Interviewer: The starting design is a 75-residue minibinder against a YbhB/YbcL family Raf kinase inhibitor-like protein.

The target sequence is: MRSRRHYLALAGSVALAGCGFTVESSTETSGSTPDGETPGEGVPTARENEGATTTAASDGRLAFSTSAFEDGGTIPTEYTGAGADRSPPLSVGSVPEAAETLALVVDDPDANGYVHWLLWNVPASVDGIAADLPQTETLPDLDGARQGTNDFGELGYRGPLPPADDGPHTYRFTMSTVSTTLDLEAGASRGALADALEGTTADTDRITGEFER

The starting binder is: MKKKLDDYSEEEKKKLSKEGDKFVEKNKEKLLKMSEKELDKILNKKAKQNPDEALYRWKMHIYVMYKYFDLKRAQ

The predicted pose of the binder on its target:
């Protein structure tokens, strides 16, 4: 029994927690709660459960996924620092009507929120985001979407590579809808992105992936 | 007496990354011949010798491992 705790609580230190984008999601984000474990299938002889027809994402709410791994599943080595270190592909399901762009933050709460990817100004109309994006300031194939500076000091994505003795780390892929195009310059920090997002986000969705060496 | 990563300023963290860059550049040929486990062992030992073990693990150990894999991948 080794799983100790992750007591990250420290009085008053805001420098590391500082992204309003990284909610401690006690909030019930809607839409991506697949209590689809409701046994919707077993149409009984004569009775029905109303939860039986619950679909995963509802129309008009932000929903996204990746073909690389299931939510909560293992991130394939190809998308990690132990392999090719490519950004994973993302599929965007539904988005609210008010959404103009999308923003994405990838971080590691097991390493004090270590930032692996900052991306914004993705058109809300995209079907998805291709794998293996370049580490550039802007992404022409995403209508000039911008990338920030991750905690490695680089633009764009860096994949998981937790220390071998730590066991698995959980990586959060948090997407938000944004009601406008942000004026934030490429290369911006997590804190600058959080500031620019204030008052502009209406919906968020999150998936997680695990990786260990 | 054990500090947590949150107790360090961003400037202190950046200094460790720069030290990691220098370490990797200085030892490039050795690192290319080294196994992942050998390197982890060396970095764990250095962390235990550092008064700021937590900061060393999160900024130096992780950072050097990423650069090590970058070097191996470029081969």
């Amino acid at each position: 029994m080794r799983s100790r705790r992750h007591y990250l609580a420290l009085a008053g230190s805001v420098a590391l927690a500082g992204c309003g984008f990284t909610v401690e999601s006690s909030t019930e984000t809607s839409g991506s709660t697949p209590d689809g474990e409701t046994p919707g299938e077993g149409v009984p002889t004569a009775r029905e459960n109303e939860g039986a027809t619950t679909t995963a994402a509802s129309d008009g709410r932000l929903a996204f996924s990746t073909s690389a791994f299931e939510d909560g599943g293992t991130i394939p080595t190809e998308y990690t620092g132990a392999g090719a270190d490519r950004s994973p592909p993302l599929s965007v399901g539904s988005v609210p009507e008010a959404a103009e762009t999308l923003a994405l933050v990838v971080d590691d709460p097991d390493a004090n929120g270590y930032v692996h990817w900052l991306l914004w100004n993705v058109p809300a109309s995209v079907d998805g985001i291709a794998a293996d994006l370049p580490q550039t300031e802007t992404l022409p194939d995403l209508d000039g979407a911008r990338q920030g500076t991750n905690d490695f000091g680089e633009l764009g994505y860096r994949g998981p590579l937790p220390p071998a003795d730590d066991g698995p780390h959980t990586y959060r892929f948090t997407m938000s809808t944004v009601s406008t195009t942000l004026d934030l310059e490429a290369g911006a920090s997590r804190g600058a992105l959080a500031d620019a997002l204030e008052g502009t986000t209406a919906d968020t969705d999150r998936i997680t992936g695990e990786f260990e060496r | 007496m054990k500090k947590k990563l949150d107790d360090y300023s961003e400037e202190e963290k950046k200094k460790l990354s720069k030290e990691g860059d220098k370490f990797v550049e200085k030892n490039k040929e050795k690192l290319l011949k080294m196994s992942e486990k050998e390197l982890d062992k060396i970095l764990n030992k250095k962390a235990k010798q550092n008064p700021d073990e937590a900061l060393y693990r999160w900024k130096m150990h992780i950072y050097v491992m990423y650069k090590y894999f970058d070097l191996k991948r470029a081969q």

How does it sit?

Designer: All structures and outcomes here are computed predictions, not assay results. The binder's third helix lies across the target's loops, with Ile62, Tyr66 and Phe69 covering a patch that includes target Phe152, Leu161 and Pro163. On the second helix, binder Glu36 and Asp40 form salt bridges with target Arg213, while Leu5, in the binder's N-terminal loop, rests against target Asn112. This design is our first reference, and each variant is built on and compared with the reference current at the time.

Interviewer: What does R73L do on the third helix?

Designer: It underperforms in silico. Binder Arg73 hydrogen-bonds to the backbone of target Gly81 and Gly83, which a leucine side chain cannot do. That loss is the likely cause, though the variant cannot be placed reliably on the target.

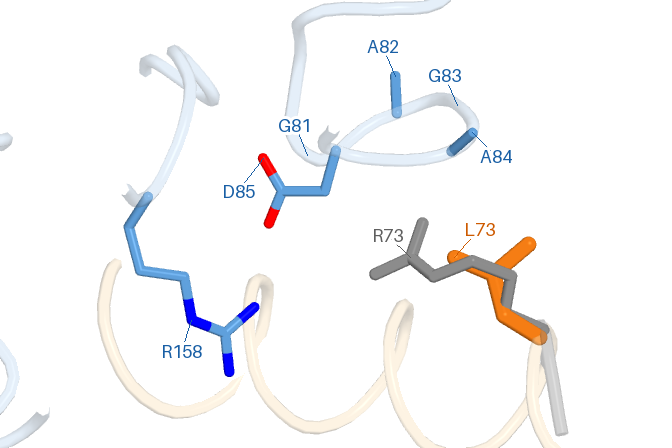
R73L near target Gly81, Gly83 and Arg158, with the old side chain gray, the new one orange and target residues blue. Each close-up shows one of several predicted models, with close polar atoms joined by dashes; the discussion ignores those that don't recur across predictions.

Interviewer: And L5F, in the loop?

Designer: Predicted affinity hardly moves, so the reference stays. The binder shifts, and phenylalanine meets target Tyr114 and Asp151 where leucine met Asn112, apparently an even trade.

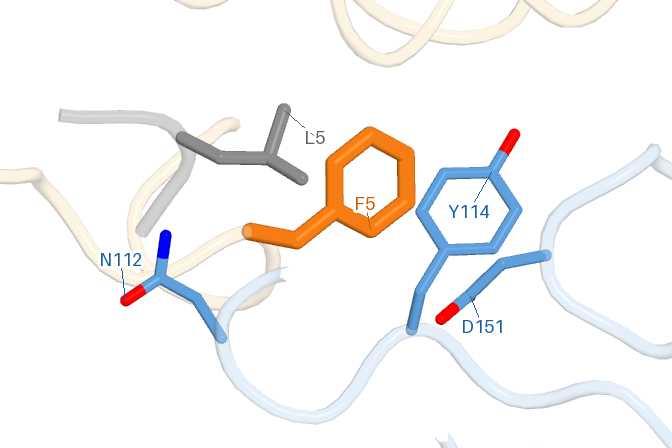
L5F with target Asn112, Tyr114 and Asp151.

Interviewer: How does Y66W fare?

Designer: It scores about level with the reference and is not kept. Binder Tyr66 lies against target Gly81, Phe152, Gly159 and Leu161, hydrogen-bonding to the backbone of the latter two. Tryptophan gives up those bonds and, in a shifted pose, touches target Phe152, Glu154 and Arg158. New contacts elsewhere, such as binder Trp58 on target Tyr114, may compensate.

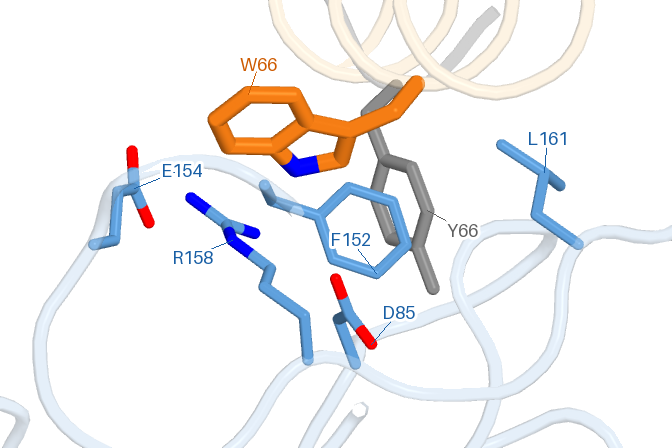
Y66W among target Phe152, Glu154, Arg158 and Leu161.

Interviewer: What about I62Q, one turn back along that helix?

Designer: It is expected to make little difference, and isoleucine stays. The binder shifts, with the polar glutamine leaning on target Tyr114 instead of Pro163. This suggests that the position does not strictly need a branched hydrophobic side chain.

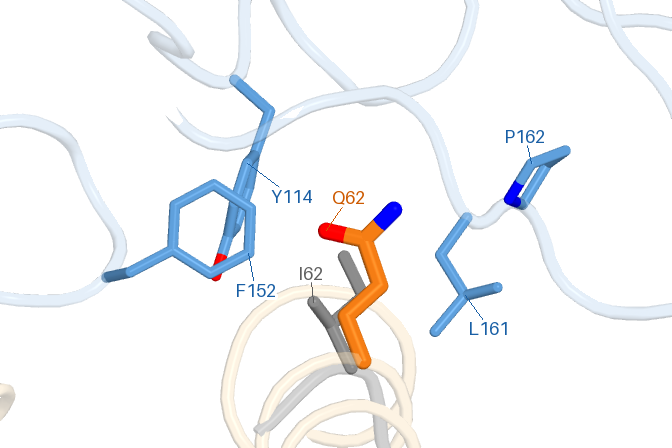
I62Q beside target Tyr114, Phe152 and Leu161.

Interviewer: What happens with M65Y+Y66N+R73V, all on the third helix?

Designer: Predicted affinity falls, and no dependable pose emerges. In the reference, binder Met65 only grazes target Leu161 and Arg213, while Tyr66 and Arg73 both bond to the target backbone. Shortening those two may remove anchors, but no single mutation can be blamed.

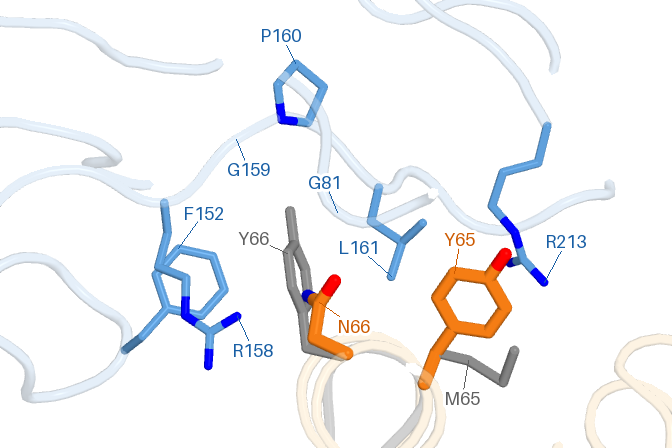
M65Y and Y66N near target Phe152, Gly159, Leu161 and Arg213.

Interviewer: And E36R, on the second helix?

Designer: That is expected to be a weaker binder. It replaces an acidic partner of target Arg213 with another positive charge. Repulsion is a plausible explanation, although the variant's placement is uncertain.

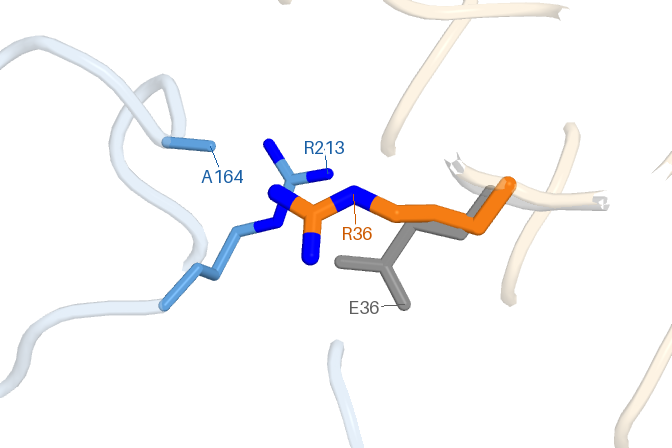
E36R with target Ala164 and Arg213.

Interviewer: How does Y66M compare?

Designer: It outperforms the reference in silico and takes its place. Methionine lacks tyrosine's backbone hydrogen bonds but settles against target Phe152 and Arg158. As the pose shifts, binder Ile62 reaches target Phe152 and binder Met65 packs against target Leu161. A slim, flexible side chain may let the helix seat better than either aromatic does.

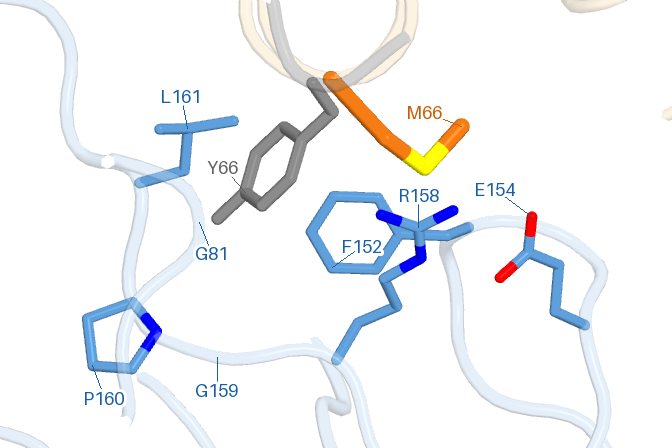
Y66M among target Phe152, Arg158, Gly159 and Leu161.

Interviewer: What does D70Y do, a turn further along?

Designer: Predicted affinity falls sharply. Binder Asp70 forms a salt bridge with target Arg158, despite lying near the similarly charged target Glu154. Tyrosine removes the charge and adds bulk. Either could matter, since there is no trustworthy pose to inspect.

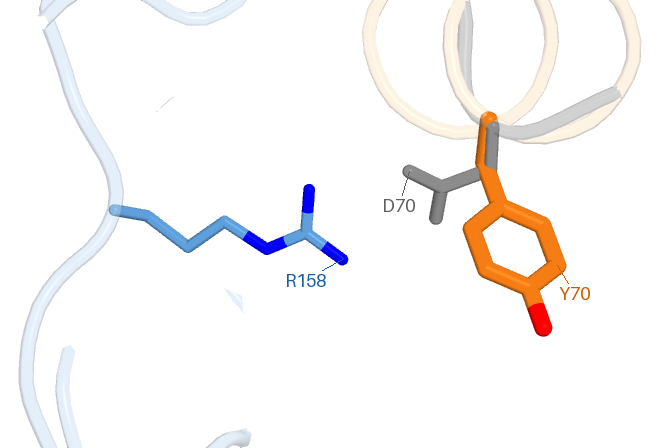
D70Y next to target Arg158.

Interviewer: Back in the loop, what about L5M?

Designer: It scores far above the reference and is carried forward. Binder Leu5 by now touches target Tyr114. In a shifted pose, methionine spans target Asn112, Gly113, Tyr114 and Asp151, and its backbone hydrogen-bonds to that of Asn112. Binder Lys3 and Trp58 also gain hydrogen bonds to that asparagine. Since phenylalanine changed little, albeit in an earlier reference, flexible reach probably matters more than bulk.

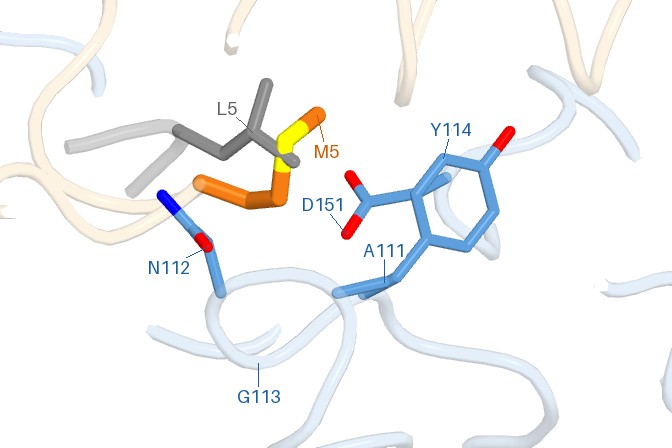
L5M with target Asn112, Gly113, Tyr114 and Asp151.

Interviewer: And E36D?

Designer: Predicted affinity rises, making this the new reference. The shorter acid keeps the salt bridge to target Arg213, while neighboring binder Lys37 gains contact with target Ala164 and a hydrogen bond to the Arg213 backbone. Taken with E36R, this suggests that negative charge suits the position, preferably on a short side chain.

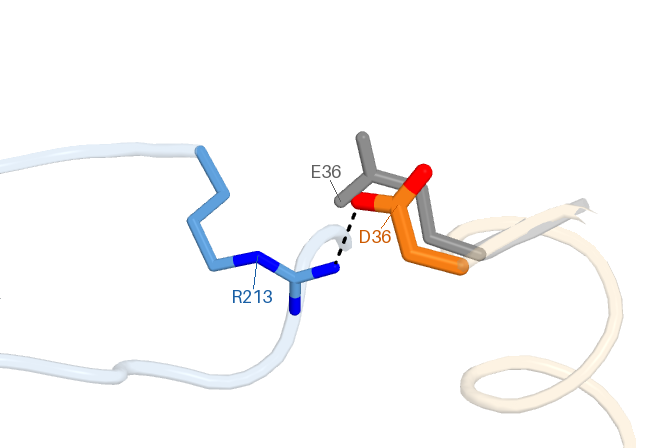
E36D beside target Arg213.

Interviewer: What comes of K3I+E10D+A54P?

Designer: It underperforms by a wide margin in silico. In the binder's loop, position 3 loses its backbone hydrogen bond with target Asn112. Position 10, on the first helix, has no stable target contact either way, and position 54 loses a faint touch on Asn112. The pose shifts, and binder Met5 and Trp58 also lose their hydrogen bonds to that residue. Proline may distort the third helix, but the mutations cannot be separated.

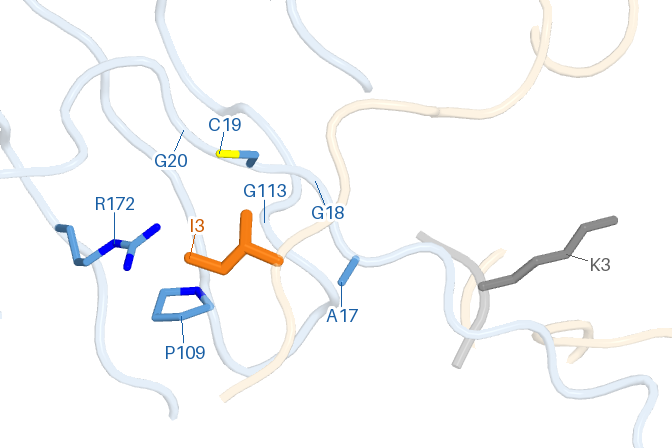
K3I, with target residues including Pro109, Gly113 and Arg172.

Interviewer: What about W58T, on the third helix?

Designer: The prediction is essentially unchanged, and the reference stays. Binder Trp58 contacts target Ala111, Asn112, Tyr114, Pro163 and His169, whereas threonine keeps only Ala111. Binder Ile62 moves from target Pro163 to Tyr114, but the contacts do not explain why so much can be lost so cheaply.

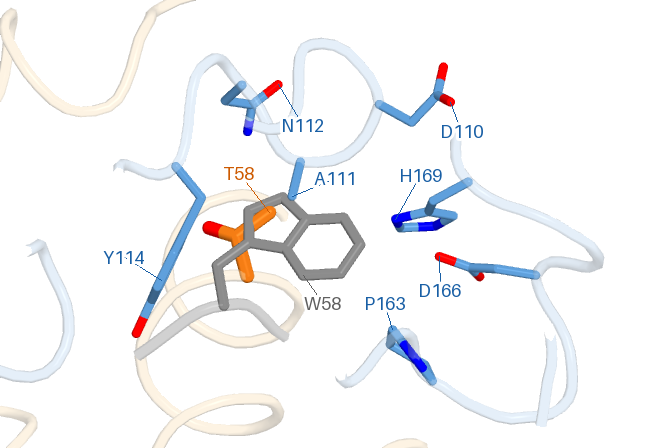
W58T among target Ala111, Asn112, Tyr114, Pro163 and His169.

Interviewer: And D6S+W58T+I62A?

Designer: This variant is expected to be a stronger binder and becomes the reference. Serine removes a negative charge from the binder's loop near target Asp151, and Thr58 again touches only target Ala111. Ala62 keeps contact with target Phe152 and trades Pro163 for Tyr114, which binder Lys59 now also meets. Less repulsion and a closer fit of small side chains may both contribute. W58T alone was neutral, so the gain seems to need at least one of the other mutations.

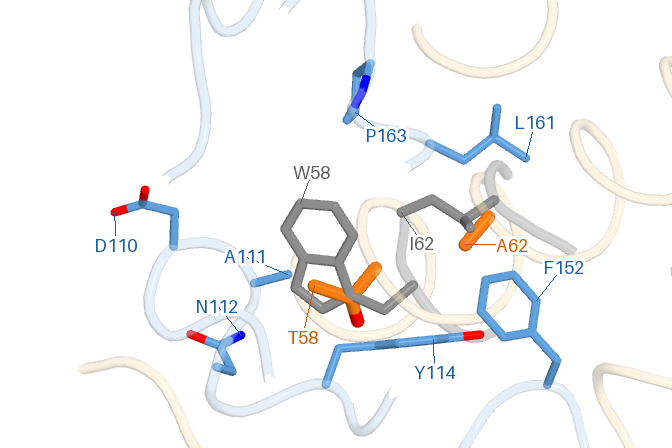
W58T and I62A with target Ala111, Tyr114, Phe152 and Pro163.

Interviewer: What does M66Y do in this setting?

Designer: Restoring tyrosine is expected to hurt, so methionine stays. Tyrosine regains a hydrogen bond to the backbone of target Gly159, but binder Ala62 leaves target Phe152, binder Lys59 leaves target Tyr114, and binder Arg57 loses its salt bridge with target Asp165. The ring seems to gain its local bond at the expense of fit along the helix.

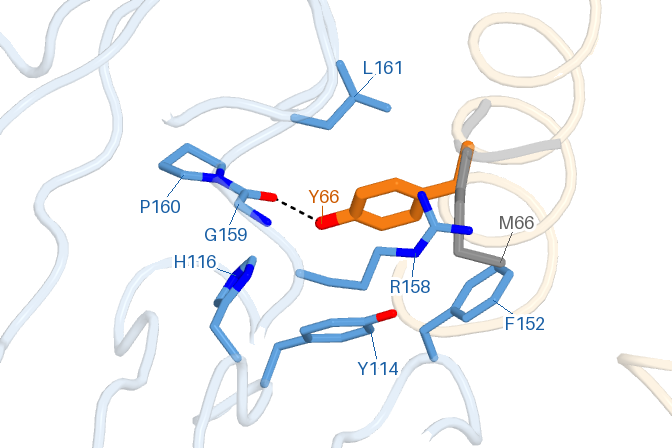
M66Y near target Phe152, Arg158, Gly159 and Leu161.

Interviewer: How about K4H, in the loop?

Designer: It scores about the same as the reference and is not adopted. Lysine only brushes target Asn112, while histidine lies against both Asn112 and Gly113, without an evident predicted benefit.

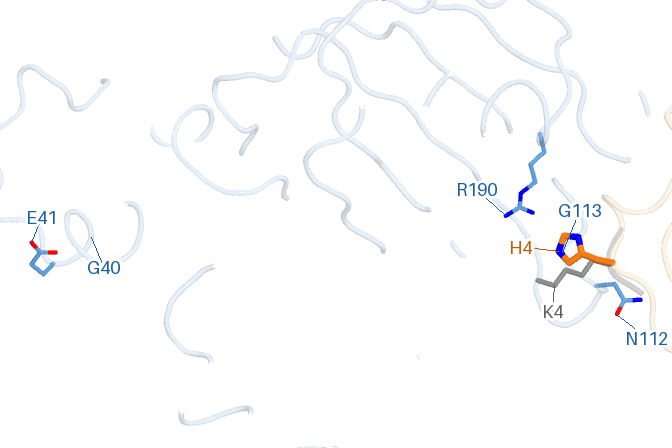
K4H with target Asn112 and Gly113.

Interviewer: Which design comes out best overall?

Designer: The one carrying L5M+D6S+E36D+W58T+I62A+Y66M. It scores far above the start, and its interface is predicted with confidence.

Its sequence is: MKKKMSDYSEEEKKKLSKEGDKFVEKNKEKLLKMSDKELDKILNKKAKQNPDEALYRTKMHAYVMMKYFDLKRAQ

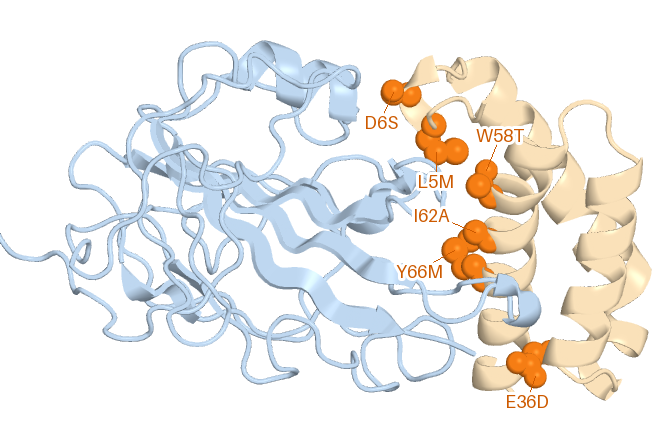
The whole final complex, with the target pale blue, the binder pale orange and side chains that differ from the start as orange spheres.

Interviewer: So what does this target want from a binder?

Designer: The predictions favor flexible hydrophobic side chains at two binder positions: Met5 along target Asn112 to Tyr114, and Met66 against target Phe152 and Arg158. Binder Met65 and Phe69 cover target Leu161, though neither was varied alone. Small residues at binder positions 58 and 62 are favored in combination with a neutral Ser6.

Around that packing, the predictions favor a short acid at binder position 36, joining Asp40 at target Arg213, an acid at 70 for target Arg158, and arginine at 73 for the backbone of target Gly81 and Gly83. They argue against a positive charge at 36, replacing Asp70 or Arg73 with a largely hydrophobic residue, returning to tyrosine at 66, and combinations that cost the hydrogen bonds to target Asn112.